# A nanobody against an Opitutae metallo-beta-lactamase domain protein

The surface this nanobody covers is a short stretch of helix and its neighboring loops, where aromatic rings and prolines lie beside polar and acidic groups. It belongs to a metallo-beta-lactamase domain-containing protein from an Opitutae bacterium. Every structure and binding outcome here comes from computation, not measurement.

Target sequence, possibly one domain of the protein: MDFQPIQITQWVSDKDKLDLFGREVDVLHVPGHCPGNVAFHVPSEGWCFVGDAIFAGSIGRTDLPGGDFATLEKSIKEKLYTLPPATSLHPGHGPDTTVEREMATNPFVPA

Starting nanobody: EVQLVESGGGLVQAGGSLRLSCAASGSISDSDPMRWYRQAPGKQRELVASIFSGGSLDYVDSVKGRFTISRDNAENTLYLQMNSLKPEDTAVYYCWDFREDEGNKLYWGQGTQVTVSS

Predicted complex (target, then binder):
Amino acid sequence: MDFQPIQITQWVSDKDKLDLFGREVDVLHVPGHCPGNVAFHVPSEGWCFVGDAIFAGSIGRTDLPGGDFATLEKSIKEKLYTLPPATSLHPGHGPDTTVEREMATNPFVPA
Amino acid sequence: EVQLVESGGGLVQAGGSLRLSCAASGSISDSDPMRWYRQAPGKQRELVASIFSGGSLDYVDSVKGRFTISRDNAENTLYLQMNSLKPEDTAVYYCWDFREDEGNKLYWGQGTQVTVSS
């Protein structure tokens, strides 16, 4: 008997939920670095993969076409700083950080 | 590298006024936004006012109508006019200079103390 575990994953910038090997993944729309930027929050693990939205002690560039600092600042405050404080933030590069650490210490977007 | 130096702080009676200056060591023509933050003892640093290159201004509710942010690009200086001061305004005030077009460079000043006595 053949098992066909695959299925189809479609990537749409407006999707709010995904399934990752049995874990619920919330898709957060976090524009500002680019218009379609998203983060992936895994509540059961306390993880959020933030791409280039925010870094330890920094933020993503906003000077490229479609970027906007005010938009990114709003996204960080409303979508990331509202997650549970101990949530691990996993940037696209550089060290991991936490919601509470960036709220307290990020020089670009203070809480 | 840009250096920011705040001045104009001091001790003032409640109801009084102070004008803070933030002198930049280089041009502020490309700074957008520029801001004032403040930090009272034992508290987190909080945003006070922002000025954007398009001329729009933003203030925290507790200072609206009392504080005015402005800038002089020819003098490379950011200002905060602080009127009707209250003891709750006591804090170290910091200048903040963001350069989006330079790859998101950010500069903070060293701060100037404002103390409002009742």

Numbering runs sequentially along each chain, without an antibody scheme. The target's helix presents F69, A70 and E73, one loop spans S58 to D63, and another carries P107, F108 and P110. Each mutant is built from and compared with the reference, the best design so far, which is initially the starting nanobody.

## E100H+G103R

In the binder's CDR3, E100 hydrogen-bonds to target T62 and the F69 backbone and rests against T62 and D63. Binder G103 grazes D63. What is the predicted effect of E100H+G103R on binding?

Decline. The mutant has no reliable docked position. Histidine and arginine both add bulk, which may crowd this loop.

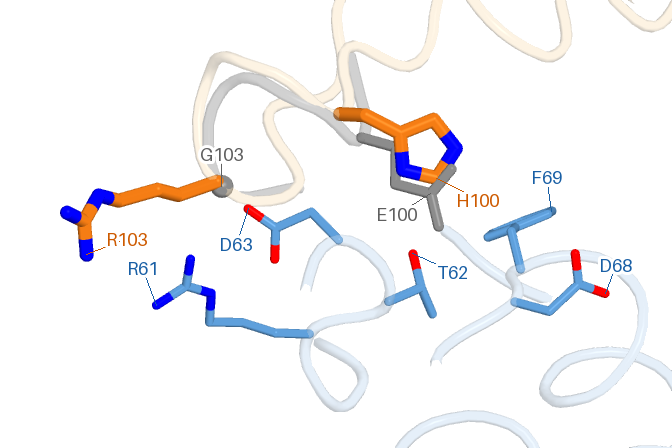
E100H+G103R near target T62, D63 and F69, with old side chains gray, new ones orange and target residues blue. Dashes in these pictures mark polar contacts in a single prediction; the discussion ignores those that don't recur across predictions.

## F98L+G103V+L106G

Binder F98 lies against target F69 and F108, L106 against P107 and F108, and G103 skims D63. Would dropping this CDR3 mutant mean missing a better predicted binder?

No, predicted binding falls, and no clear pose emerges. Removing a ring and a leucine side chain plausibly strips away nonpolar contact, while valine may stiffen the loop.

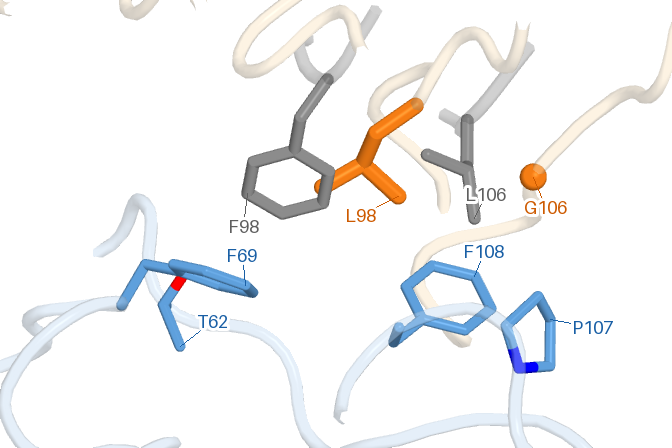
F98L and L106G beside target F69, P107 and F108.

## F98Q+E100Y+G103R

Binder F98 spans target F69 and F108, E100 bonds to T62, and G103 just reaches D63. Is this combination predicted to help, hurt or be neutral?

It hurts, leaving the placement uncertain. Polar glutamine seems a poor partner for the target's phenylalanines, though the other changes could also be responsible.

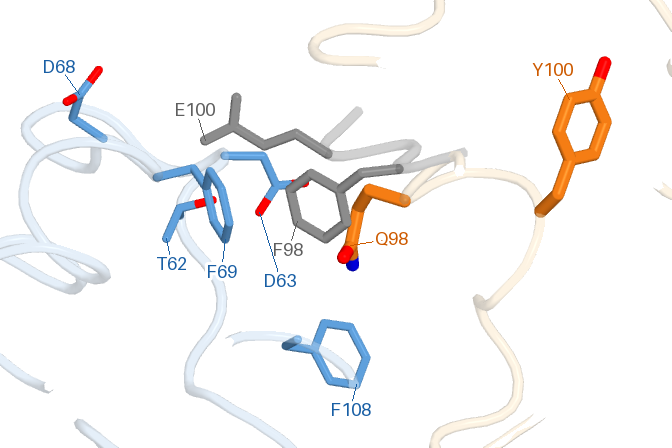
F98Q and E100Y overlaid on the reference pose, near target T62, F69 and F108.

## R35Q+N104Y

R35, in the binder's CDR1, forms a salt bridge with target E73. In CDR3, N104 hydrogen-bonds to target T62 and the G60 backbone. Does R35Q+N104Y leave predicted binding intact?

No, it impairs it, and no dependable complex appears. Neutral glutamine cannot form the salt bridge, and tyrosine may be too large for asparagine's place.

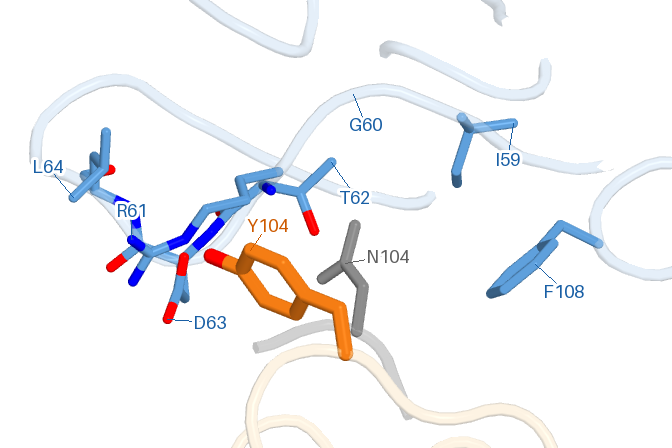
N104Y overlaid on the reference pose, beside target G60, R61 and T62.

## E100R+N104E

Binder E100 and N104 both hydrogen-bond to target T62. Is this pair of changes expected to strengthen binding?

No, it weakens it. Without a trustworthy pose the cause is unclear, but glutamate lacks the amide hydrogens that asparagine can donate to a backbone carbonyl.

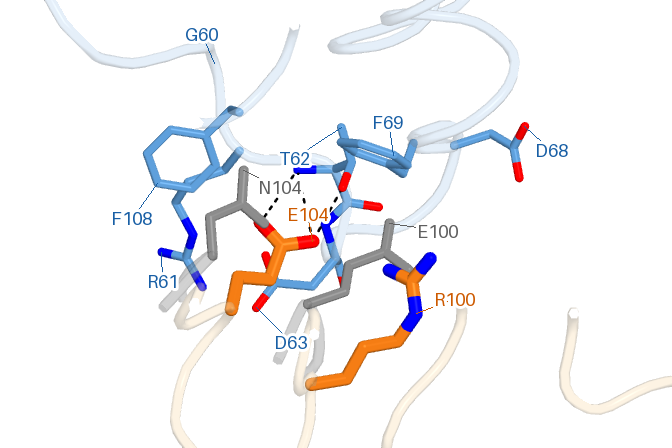
E100R+N104E near target G60, T62 and D63.

## W96L+E100V

Binder W96, in CDR3, contacts target F69 and F108 and hydrogen-bonds to the P107 backbone. E100 sits against T62 and D63. Is this mutant predicted to bind worse?

Yes, and its position is unresolved. Leucine offers neither tryptophan's broad face nor its ring NH, although valine may contribute to the loss.

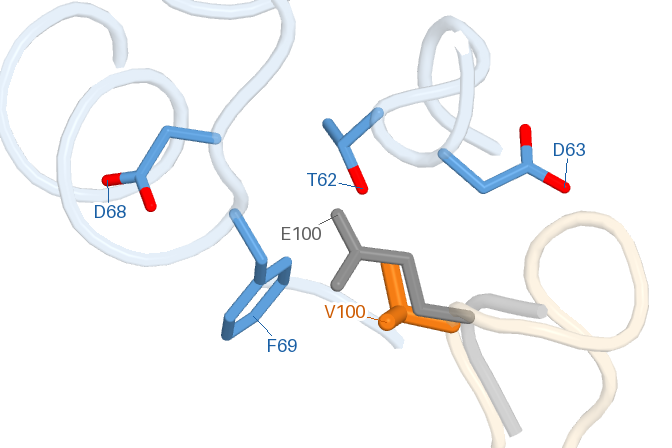
E100V beside target T62, D63 and F69.

## P33L+W96L+E100D

Binder P33, in CDR1, touches target F69, as does W96, while E100 bonds to its backbone. What verdict describes the predicted effect of changing all three?

Decline. No convincing pose is found. Reshaping so much around F69 may spoil the fit, even though aspartate preserves the charge.

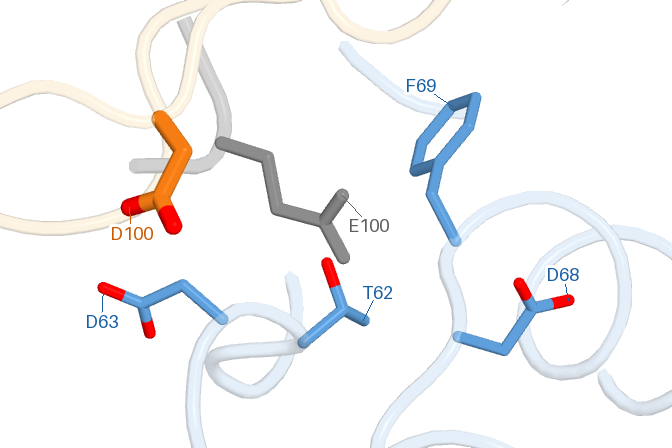
E100D near target T62, D63 and F69.

## W96F+D101I+L106V

Binder W96 and L106 both meet target P107 and F108, while D101, also in CDR3, has no lasting contact. Would discarding this mutant sacrifice a predicted gain?

No, predicted binding drops, with no settled pose. Phenylalanine and valine remain nonpolar but are smaller than the residues they replace, so they may leave gaps.

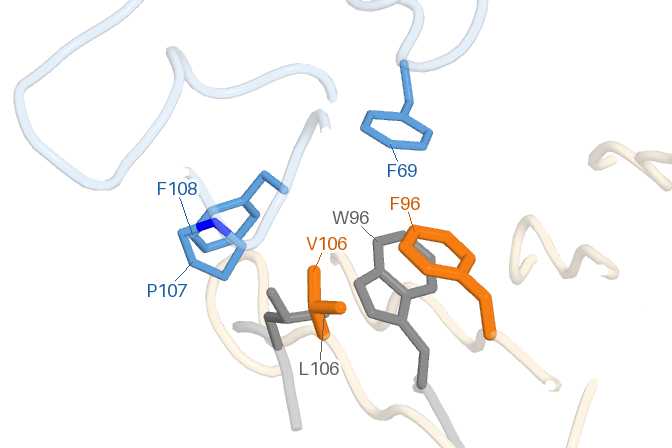
W96F and L106V facing target F69, P107 and F108.

## F98L+D101N

Binder F98 rests on target F69 and F108, and D101 makes no regular contact. How does F98L+D101N rate in prediction: helpful, harmful or neutral?

Harmful, and the docking is uncertain. The lost ring is the likelier cause, though D101N could alter the loop's shape.

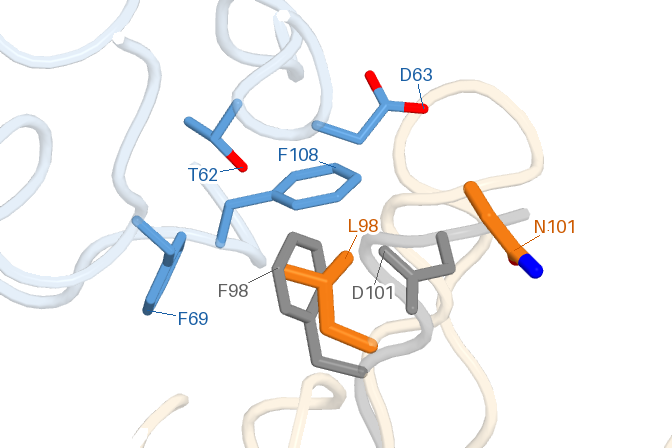
F98L+D101N near target D63, F69 and F108.

## W96L+F98Y+L106F

Binder W96, F98 and L106 all touch target F108. Does predicted binding hold up when they change together?

No, it suffers, and no reliable arrangement emerges. Losing tryptophan or burying tyrosine's hydroxyl could be costly, but the result says little about any one change.

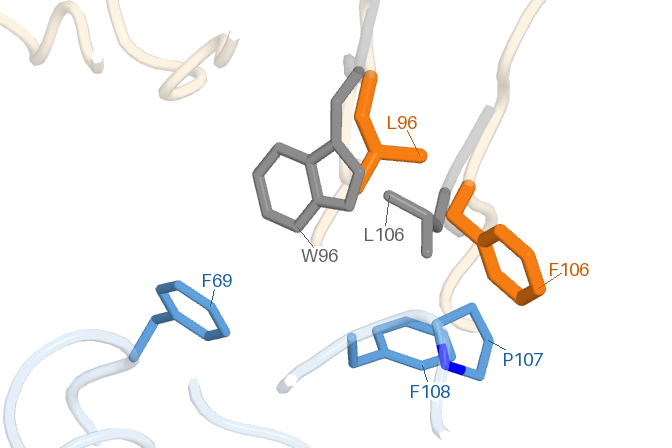
W96L and L106F overlaid on the reference pose, by target F69, P107 and F108.

## E100R+N104R

Binder E100 bonds to target T62 and the F69 backbone, and N104 to T62 and the G60 backbone. Do arginines at both positions strengthen predicted binding?

No, it gets weaker, without a clear pose. Target D63 offers an opposite charge, but these long side chains may not fit, and target R61 could repel them.

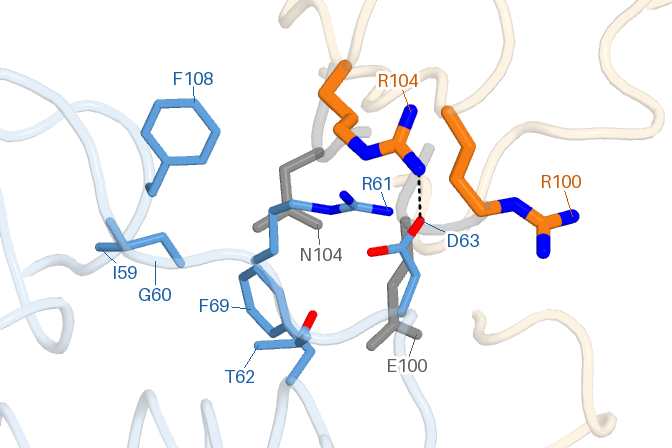
E100R+N104R around target R61, T62 and D63.

## W96R+G103E+L106V

Binder W96 and L106 cover target P107 and F108, and G103 brushes D63. Should we expect this mutant to bind worse?

Yes, and it cannot be placed with confidence. Arginine would bring charge into a nonpolar patch, and glutamate would approach the like-charged D63.

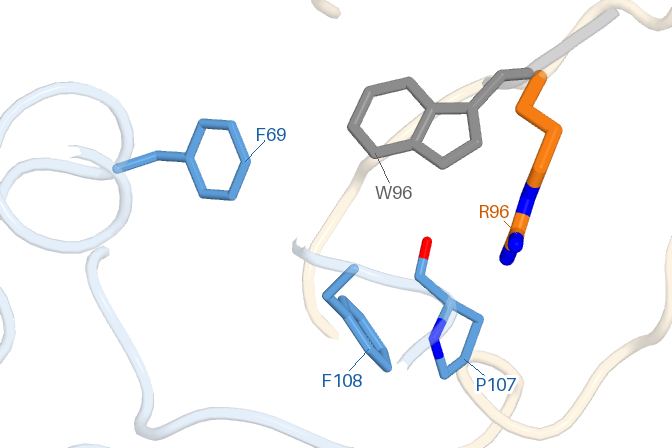
W96R overlaid on the reference pose, against target F69, P107 and F108.

## F52Y+E100P

Binder F52, in CDR2, has no consistent target contact, while E100 hydrogen-bonds to target T62 and the F69 backbone. What happens to predicted binding?

Improvement, and a large one, so this mutant becomes the reference. Y52 hydrogen-bonds to target E73, while P100 only grazes T62 and D63. Binder R35 gains a bond to the F108 backbone. Meanwhile, binder Y37 leaves P110, W96 leaves F69, and N104 loses its bond to T62.

Tyrosine's hydroxyl probably helps anchor the helix, and proline may steady CDR3 while removing a negative charge near D63. Neither change is tested alone, but E100's hydrogen bonds are evidently dispensable in this combination.

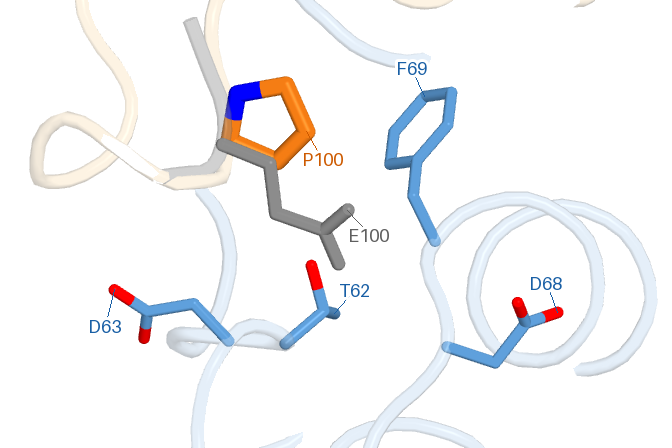
E100P beside target T62, D63 and F69.

## D32N+L106E

In the reference, which now carries F52Y+E100P, binder D32 in CDR1 brushes target F69, and L106 lies against P107 and F108. Would setting this mutant aside cost us a better predicted binder?

No, predicted binding declines. N32 has no lasting contact, and E106 keeps F108 but loses P107. Binder W96's bond to the P107 backbone disappears, while Y37 gains one and Y52 settles against E73. A carboxylate probably suits this nonpolar patch poorly.

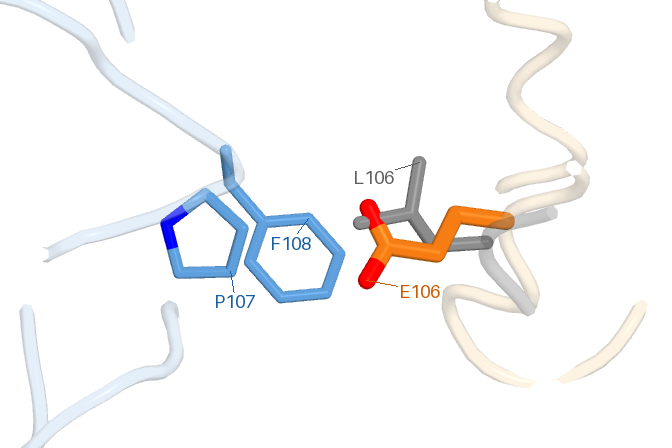
L106E next to target P107 and F108.

## S56T+F98L+N104Q

Binder S56, in CDR2, has no steady partner. F98 touches target F69 and F108, and N104 now bonds to the I59 and G60 backbone. Is the predicted effect helpful, harmful or neutral?

Very harmful. T56 still has no partner, and L98 retains both phenylalanines. Q104 bonds to T62 and the G60 backbone and leans on R61, but loses I59. These contacts do not explain so large a drop, though earlier F98L mutants also fare worse, suggesting that the ring matters.

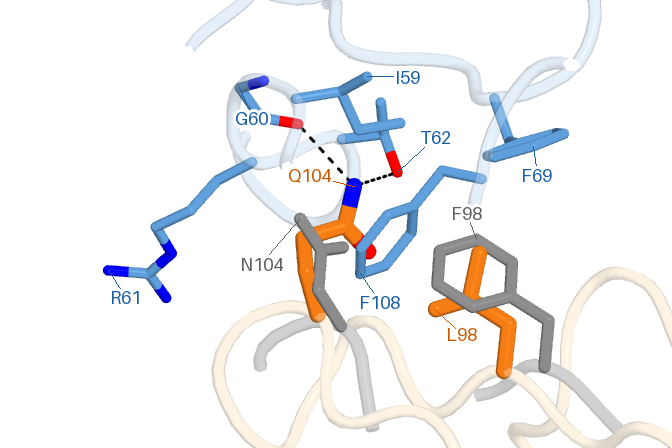
F98L and N104Q near target G60, T62, F69 and F108.

## D101K+N104Q+L106F

Binder D101 skims target D63, N104 bonds to the I59 and G60 backbone, and L106 meets P107 and F108. Does predicted binding survive these changes?

Yes, and it improves, making this the new reference. K101 and P100 now rest against D63, Q104 bonds to the I59 backbone, and F106 keeps P107 and F108. Binder W96 loses its bond to P107.

Lysine may relieve repulsion from D63, although no salt bridge is modelled, and phenylalanine may cover the nonpolar patch more fully. Credit cannot be divided: N104Q and L106F each also occur in a losing mutant.

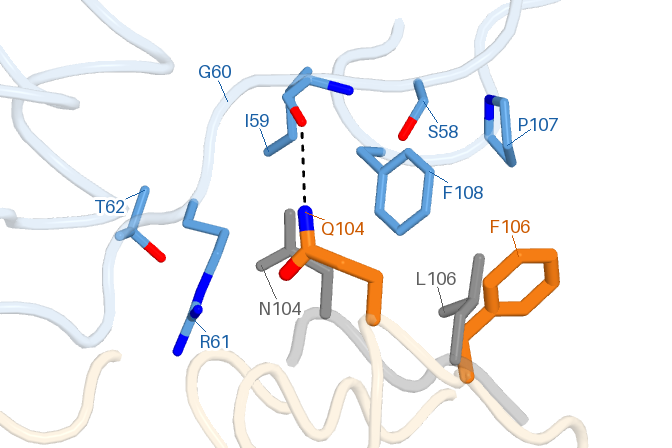
N104Q and L106F beside target I59, P107 and F108.

## Y52K+P100L

Binder Y52 now lies against target F69 and A70 and hydrogen-bonds to E73, while P100 contacts D63. Is Y52K+P100L predicted to bind more strongly?

No, far more weakly, with no dependable pose. Lysine could pair with E73 but lacks a ring to lay against the helix, and leucine gives up proline's backbone restraint.

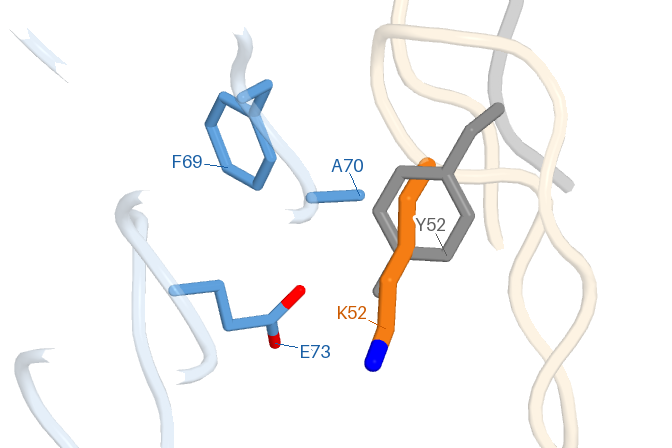
Y52K overlaid on the reference pose, near target F69, A70 and E73.

## R35N+F98M+P100V

Binder R35 pairs with target E73 and bonds to the F108 backbone, F98 touches F69 and F108, and P100 meets D63. Is this mutant predicted to bind worse?

Yes, far worse, and its placement is unclear. It gives up a salt bridge, an aromatic ring and a rigid proline, any of which might matter.

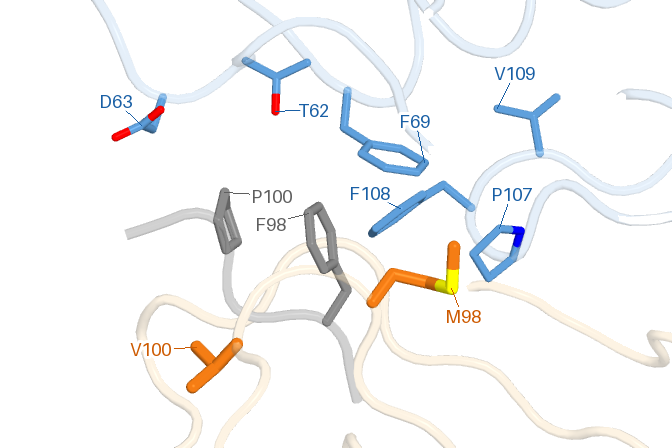
F98M and P100V overlaid on the reference pose, near target D63, F69 and F108.

## What this target wants from a binder

The best design is F52Y+E100P+D101K+N104Q+L106F. It is predicted to bind far better than the start, with moderate confidence in the modelled interface.

Final nanobody: EVQLVESGGGLVQAGGSLRLSCAASGSISDSDPMRWYRQAPGKQRELVASIYSGGSLDYVDSVKGRFTISRDNAENTLYLQMNSLKPEDTAVYYCWDFRPKEGQKFYWGQGTQVTVSS

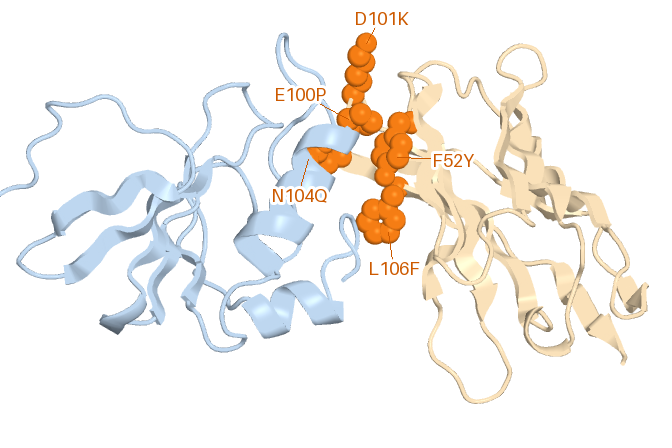
The whole final complex, with the target pale blue, the binder pale orange and side chains that differ from the start as orange spheres.

The predictions favor an aromatic core of binder W96, F98 and F106 around target F108, with F98 also reaching F69 and F106 reaching P107. At the edges, binder P33 meets F69 and framework L47 meets P110. Target E73 is best served by binder R35's positive charge and Y52's hydroxyl, with the tyrosine ring covering F69 and A70. Along the polar loop, the favored combination is a rigid P100 and a positive K101 beside target D63, with the amide of Q104 bonding to the I59 backbone.

The predictions disfavor replacing binder R35, W96 or F98, putting a small or acidic residue at 106, or placing tyrosine or a charge at 104. At 100, only proline appears in an improved mutant. Because every mutant combines changes, these preferences are inferences about individual positions.